Antibody mutations at the surface of prefoldin subunit 6

The target was bovine prefoldin subunit 6: AELIQKKLQGEVEKYQQLQKDLSKSMSGRQKLEAQLTENNIVKEELALLDGSNVVFKLLGPVLVKQELGEARATVGKRLDYITAEIKRYESQLRDLEQQSEQQRETLAQLQQEFQRAQAAKAGAPGKA

The starting antibody Fv, numbered sequentially along each chain (H: heavy, L: light, target residues unprefixed), was: VH: EVQLVQSGAEVKKPGESLKISCKGSGYFFTGYYIGWVRQMPGKGLEWMGIINPYSSRTRYSPSFQGQVTISADKSITTAYLQWSSLKASDTAMYYCARSSAFIPGDPLHWGQGTLVTVSS VL: DIVMTQTPLSSPVTLGQPASISCRSSQSVDLAGLTTYLYWLQQRPGQPPRLLIYEASKRASGVPDRFSGSGAGTDFTLKISRVEAEDVGVYYCMQGLIYPYTFGGGTKVEIK

A model of the two together, with the target as the first chain:
């Protein structure tokens, strides 16, 4: 009973850490998804322009003229980076989800074993 | 506003195939599990299975393992429940439900239901 | 599989009076004192189920405070302090801890 309880405590701590890691990774992915949405809007706006339009970017307090081709390339590279980072988070989240599910099932099993051990101990003296 | 919109009612014959859909909106679709629940006429609720749409990982209740296929297409934020060969006993209302982000079994939001009728 | 047993099967209530529904699970749905995977759902006539209570006692968004849940381990209760006409329907408990997830048999609340 003490060994089961001690193991149960250790598995609880693992589960709490998994939940913390999952929460952090989900937040990170969510932030990147927002950035993806923002940059896709910029990409779409740039696709509507032609050579008669002028694009500026903000460098601190100063607007600097930017070539349309360079603006499109910059946004494209940023989208590639964001997409790659999202894929890394998706892989990490898949692993954490599987570990969290397994850990929850392990905890439920150990808790059931602990309760059975306590019930058997209480019933054993009453064998008569 | 979270919404789960299911495909319309179906009338089918035994032996036919069927695929019904559940389209999610108003949330990050791949961040949440989608589960399927059966309600036979005049009966209670039965959990059928669940899918994680970003990994496509599924788990089925033993009663439904091999009887249905759960899938998702994250590009159109839609989950599916399908039969390769319907039986009269498949006549029921089918609901999809979205979990919370971290608890796959949470029945937080429900679709409106899809009535499937299988009769000769 | 965790068996969820609800009582009563039917609960006719005078409008404005309380109702109480019991749910017993075949094993604990508490996860080591961290989270209780016990849910209460409401299904009004002709409508899909709706979440009322999660973690045994927490009201879902938009659920009136006349609904309350209590209990721990294997024994849980849903109470409606003053039944209104809109509360007519079938109430289900559900566990979400151990695959496969399971529901109670349902309790029909109706106005007599």
């Amino acid at each position: 009973a003490e060994l089961i309880q001690k193991k149960l405590q250790g598995e609880v701590e693992k589960y709490q850490q998994l939940q913390k890691d999952l929460s952090k990774s989900m937040s990170g992915r969510q932030k990147l998804e927002a950035q993806l949405t923002e940059n896709n809007i910029v990409k779409e706006e740039l696709a509507l322009l032609d050579g008669s339009n002028v694009v500026f970017k903000l460098l601190g307090p100063v607007l600097v003229k930017q070539e349309l081709g360079e603006a499109r390339a910059t946004v494209g590279k940023r989208l590639d980076y964001i997409t790659a980072e999202i894929k890394r988070y998706e892989s990490q989240l898949r692993d954490l989800e599987q570990q969290s599910e397994q850990q929850r099932e392990t905890l439920a099993q150990l808790q059931q074993e602990f309760q059975r051990a306590q019930a058997a101990k209480a019933g054993a003296p009453g064998k008569a | 506003e979270v919404q789960l919109v299911q495909s319309g009612a179906e009338v089918k014959k035994p032996g036919e195939s069927l695929k019904i859909s559940c389209k999610g909106s108003g949330y990050f679709f791949t961040g949440y599990y989608i589960g399927w629940v059966r309600q036979m006429p005049g009966k209670g609720l039965e959990w059928m299975g669940i899918i994680n749409p970003y990994s496509s990982r599924t788990r089925y209740s033993p009663s439904f393992q091999g009887q249905v296929t759960i899938s998702a297409d994250k590009s159109i934020t839609t989950a599916y429940l399908q039969w390769s060969s319907l039986k009269a006993s498949d006549t029921a209302m089918y609901y999809c439900a979205r979990s919370s982000a971290f608890i796959p079994g949470d029945p937080l939001h429900w679709g409106q239901g899809t009535l499937v009728t299988v009769s000769s | 599989d965790i068996v969820m047993t609800q009582t009563p099967l039917s609960s006719p209530v005078t409008l404005g009076q309380p109702a109480s529904i019991s749910c017993r699970s075949s094993q604990s749905v508490d996860l080591a004192g961290l989270t209780t995977y016990l849910y209460w759902l409401q299904q009004r006539p002709g409508q899909p189920p709706r979440l009322l209570i999660y973690e045994a006692s927490k009201r879902a968004s938009g659920v009136p405070d006349r609904f309350s849940g209590s209990g721990a381990g294997t024994d849980f209760t849903l109470k409606i302090s003053r039944v209104e006409a809109e509360d007519v329907g079938v109430y289900y408990c559900m566990q979400g801890l151990i695959y496969p997830y399971t529901f109670g048999g349902g309790t029909k609340v109706e106005i007599k």

All structures and outcomes here were computed predictions, untested by experiment.

The first mutant combined H:R59H in CDR-H2 with L:I98F in CDR-L3. Judged against the template, meaning the best design so far, it made no real difference to predicted binding. Neither it nor the starting Fv could be placed reliably on the target, and the start remained the template.

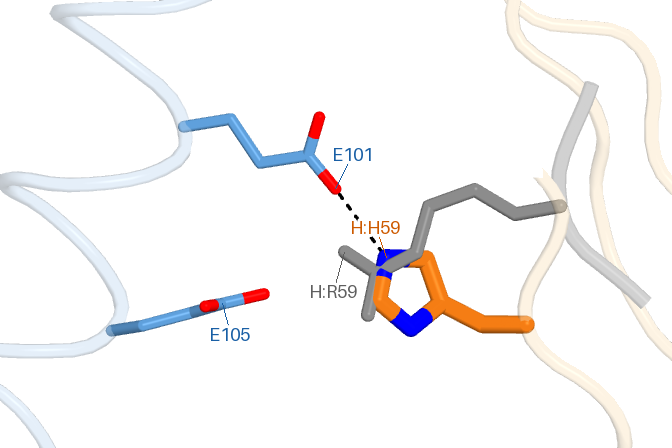
H:R59H with target E101 and E105, showing the old side chain in gray, the new in orange and the target in blue. Each close-up shows one of several predicted models, with close polar atoms joined by dashes; the discussion ignores those that don't recur across predictions.

H:F28T, in CDR-H1, was predicted to bind slightly worse and was dropped. An aromatic ring gave way to a small polar side chain, but the binding geometry was too uncertain to explain the loss.

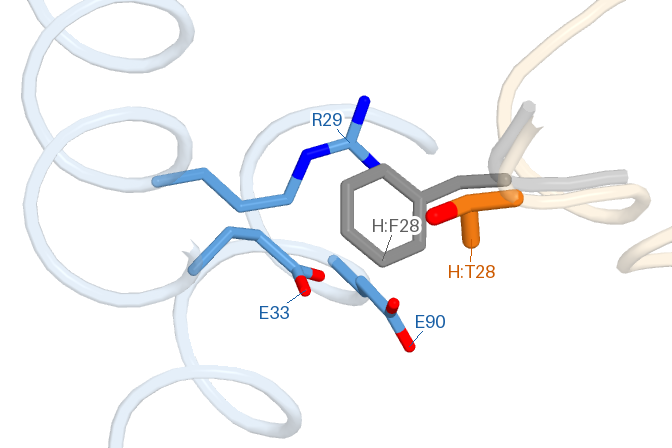
H:F28T with target R29, E33 and E90, the old binder overlaid on the new pose.

Relative to the template, L:L31E in CDR-L1 plus L:Y101Q in CDR-L3 weakened the modelled association. Both removed hydrophobic surface, although without a dependable structure neither could be blamed.

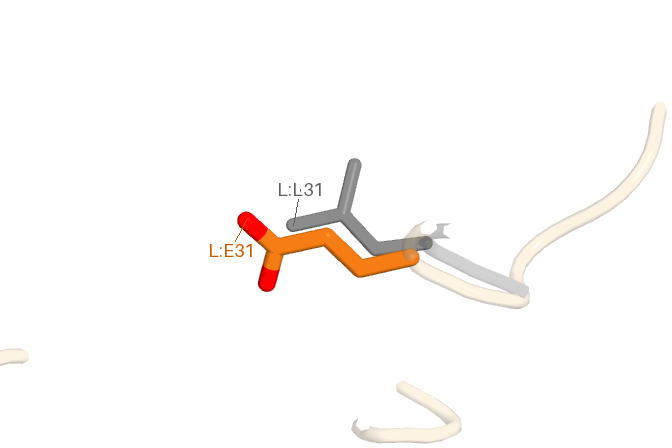
L:L31E, the old binder overlaid on the new pose, with no target residue near enough to draw.

With H:F28T and the CDR-L1 mutation L:Q27S together, the binder ranked below the template in predicted binding. The loss was clearer than for H:F28T alone, hinting that the longer glutamine was useful, though the pose stayed unresolved.

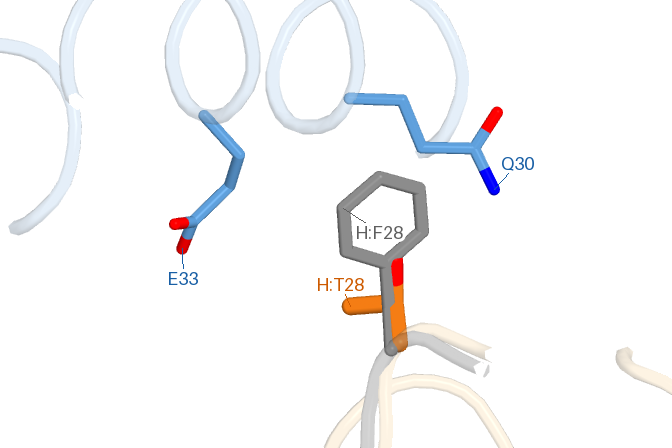
H:F28T with target Q30 and E33.

The H:N52L mutant, in CDR-H2, was expected to bind about as strongly as the template and was not kept. Exchanging an amide for a similarly sized hydrocarbon left the placement uncertain.

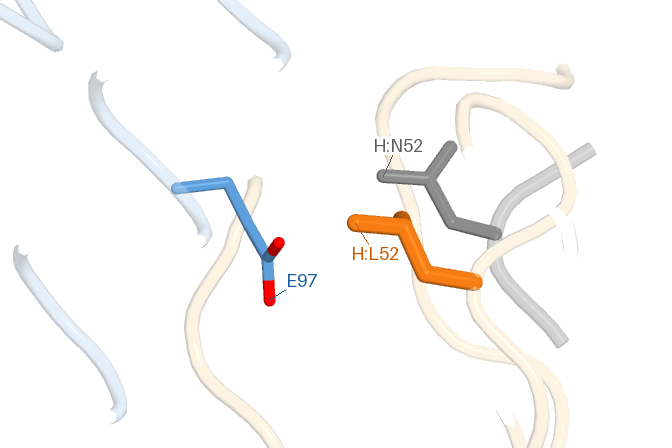
H:N52L with target E97.

Judged against the template, H:T30Q in CDR-H1 with L:S28Y in CDR-L1 left computed binding essentially unchanged. The two larger side chains produced no trustworthy pose, and the starting Fv stayed in place.

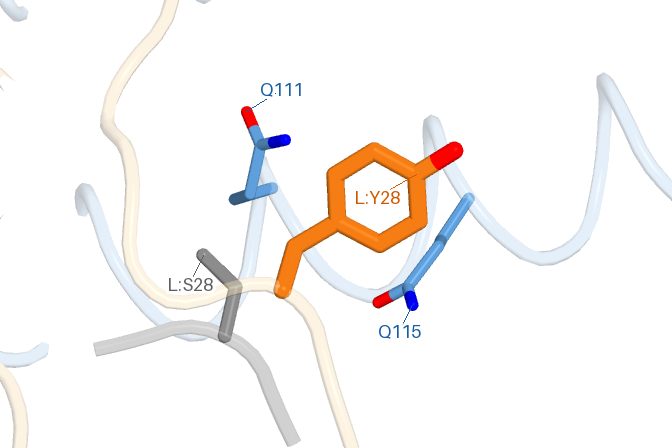
L:S28Y with target Q111 and Q115.

H:Y54L, in CDR-H2, was predicted to bind better and became the template. The complex now had a credible pose, with H:L54 resting against L93 on a target helix. A compact aliphatic side chain plausibly fitted this hydrophobic spot better than the bulkier tyrosine.

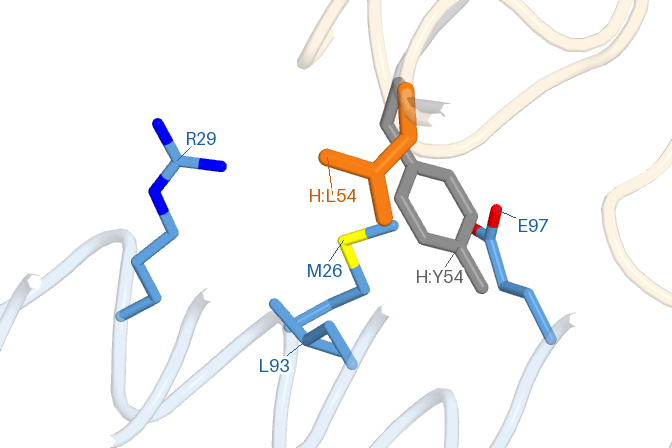
H:Y54L with target M26, R29, L93 and E97, the old binder overlaid on the new pose.

Relative to that template, L:I98T and L:Y99K in CDR-L3 strengthened the predicted association, and both were carried forward. L:I98 had only grazed Q112, and L:T98 only grazed A108. L:Y99 had lacked a steady partner, whereas L:K99 formed a salt bridge with E101.

The heavy chain adjusted too. H:R57 gave up its own bridge to E101, H:Y33 gained a hydrogen bond and packing with E97, H:F102 traded Q19 for E97, and H:P104 left R104. Placing lysine beside an acidic stretch of helix was an appealing explanation, but neither mutation was tested alone.

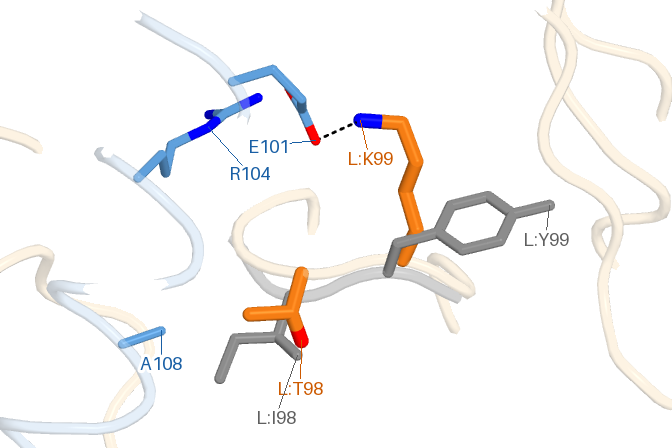
L:I98T and L:Y99K with target E101, R104 and A108, the old binder overlaid on the new pose.

With H:F28T in this background, the binder ranked alongside the template in predicted binding, so phenylalanine stayed. The ring had lain against M26, R29, Q30 and E33, while threonine scarcely reached R29. CDR-H3 may have compensated: H:A101 met M26, H:P104 regained R104, and H:F102 exchanged E97 for S23.

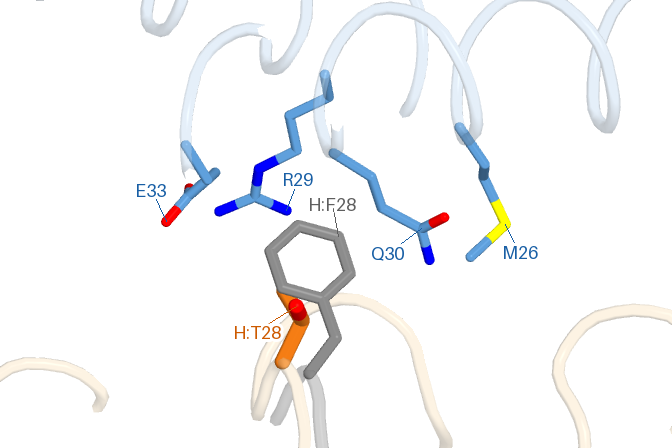
H:F28T with target M26, R29, Q30 and E33.

The mutant carrying H:T30I and H:L54M was expected to bind about as strongly as the template and was set aside. Isoleucine, lacking a hydroxyl, replaced the threonine's hydrogen bond to R29 with packing. H:L54 had by now covered E90, L93 and R94, and methionine kept only the first two. Elsewhere, H:K74 left the like-charged R94 for a salt bridge with E90, while H:R59 lost its bridge to E105. Gains and losses may have cancelled.

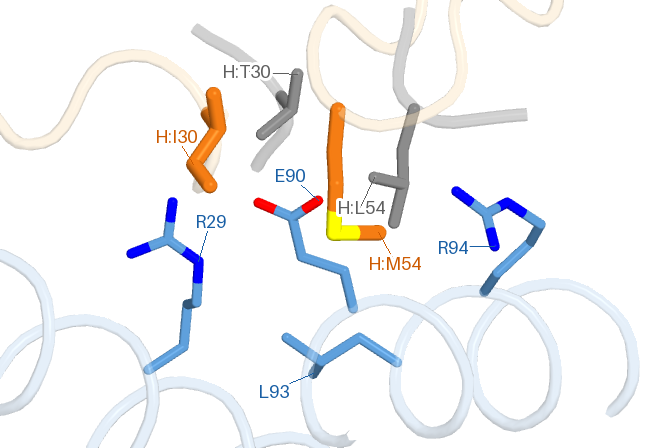
H:T30I and H:L54M with target R29, E90, L93 and R94.

H:N52R was predicted to bind far worse and was discarded. Asparagine had donated a hydrogen bond to E97, and with arginine the Fv no longer docked convincingly. A positive charge might seem ideal beside glutamate, but the long side chain probably lacked room where H:Y33 and H:F102 already pressed on E97.

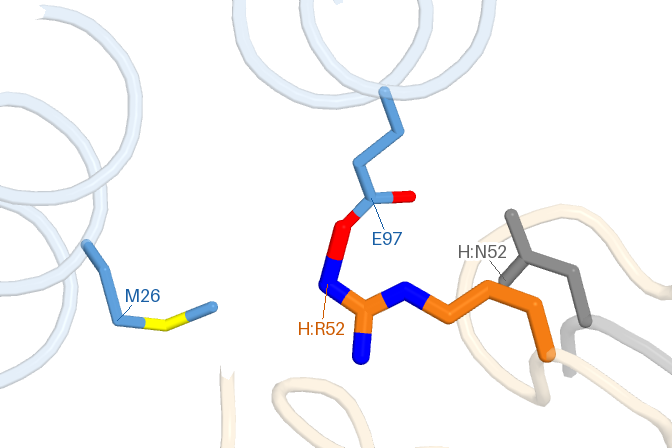
H:N52R with target M26 and E97.

Relative to the template, H:G31D in CDR-H1 slightly strengthened the modelled association and was retained. Glycine had merely brushed M26. Aspartate packed against it, formed a salt bridge with R29 and hydrogen-bonded to Q30. The carboxylate appeared to suit this basic, polar patch, although H:F28 lost its contact with R29, perhaps limiting the gain.

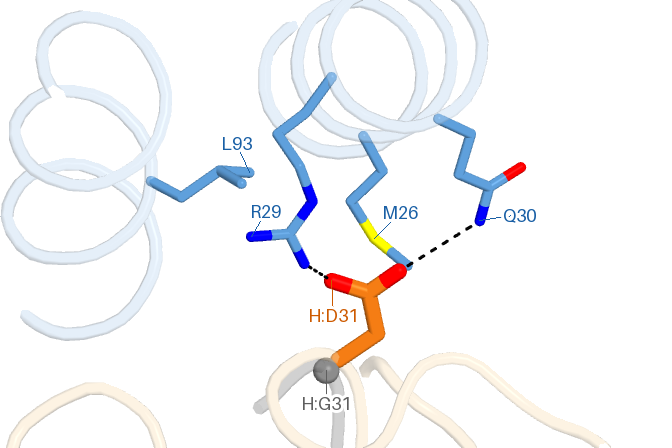
H:G31D with target M26, R29, Q30 and L93.

With H:N52L and the CDR-H3 mutation H:L108W, the binder ranked above the template in predicted binding and replaced it. H:L52 packed against E97 in place of the asparagine's hydrogen bond, a reminder that glutamate offers methylene groups as well as charge. Neither H:L108 nor H:W108 touched the target consistently. New packing joined H:F102 to L93, H:P104 to Q19 and L:Q27 to Q112, while H:D31 lost M26 and Q30. H:N52L alone had been neutral in the poorly placed starting Fv, so the gain could have come from leucine in its new surroundings, an indirect effect of tryptophan, or both.

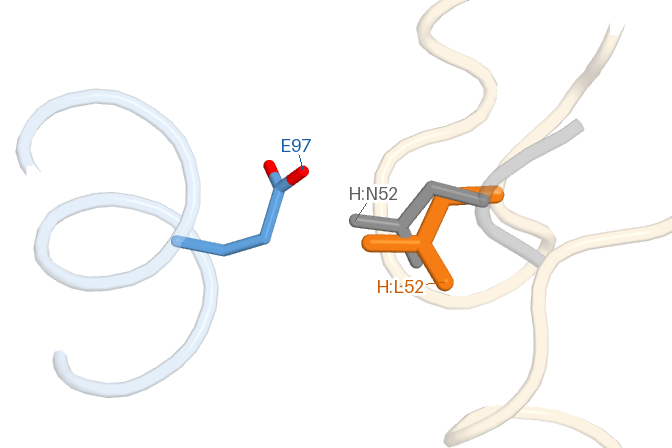
H:N52L with target E97.

The H:F28N mutant was expected to bind less strongly and was rejected. Phenylalanine had leaned on E33, whereas asparagine only skimmed R29 and E33. Packing was also lost between H:Y33 and E97, H:F102 and L93, and H:P104 and Q19, despite some new contacts elsewhere. The ring may have helped seat the heavy-chain loops, although threonine's mixed results suggested that its value depended on the background.

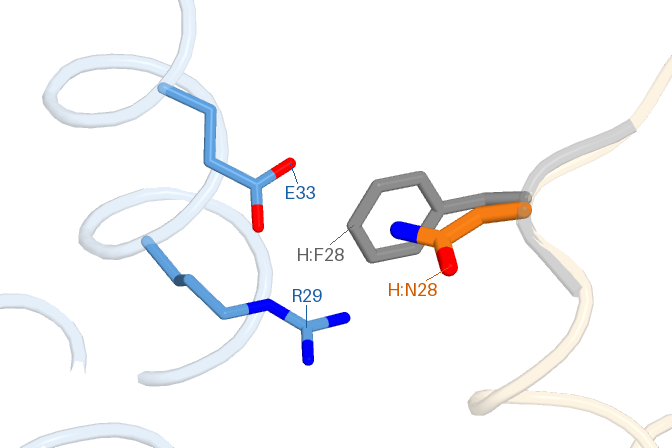
H:F28N with target R29 and E33.

The best design carried H:G31D, H:N52L, H:Y54L, H:L108W, L:I98T and L:Y99K. It ranked far above the start in predicted binding, and its interface was modelled with moderate confidence.

Its sequence was: VH: EVQLVQSGAEVKKPGESLKISCKGSGYFFTDYYIGWVRQMPGKGLEWMGIILPLSSRTRYSPSFQGQVTISADKSITTAYLQWSSLKASDTAMYYCARSSAFIPGDPWHWGQGTLVTVSS VL: DIVMTQTPLSSPVTLGQPASISCRSSQSVDLAGLTTYLYWLQQRPGQPPRLLIYEASKRASGVPDRFSGSGAGTDFTLKISRVEAEDVGVYYCMQGLTKPYTFGGGTKVEIK

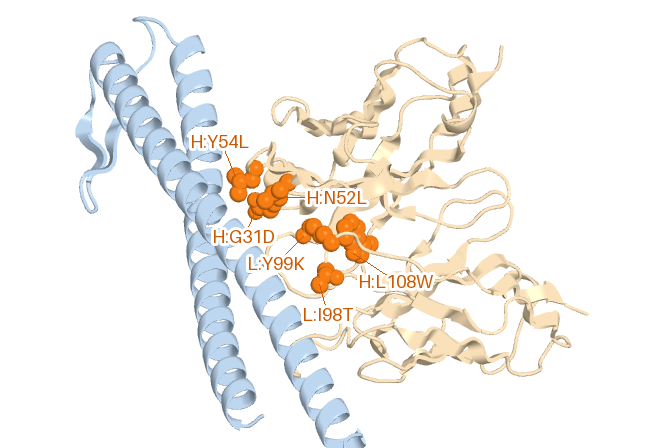
The whole final complex, with the target pale blue, the binder pale orange and side chains differing from the start as orange spheres.

Overall, the predictions favored hydrophobic packing against the target's helices, flanked by complementary charges. Leucines at H:52 and H:54 covered E97 and the patch around L93, while aromatic H:F102 spanned L22, M26, L93 and E97. The acidic row of E97, E101 and E105 paired with basic H:R57, L:K99 and H:R59 respectively, and H:Y33 added hydrogen bonds to the first two glutamates. R29 took an acidic partner at H:31, with the ring of H:F28 nearby on E33.

On the light chain, leucines L:L31, L:L34 and L:L97 covered the surface around Y15, R104 and A108, the CDR-L1 backbone hydrogen-bonded to Q111, and L:Q27 engaged Q112. Many of these positions were never varied alone, so their roles rested mainly on the modelled structure. The predictions argued against tyrosine at H:54, small polar residues at H:28, the combination of L:L31E and L:Y101Q, and most strongly arginine at H:52.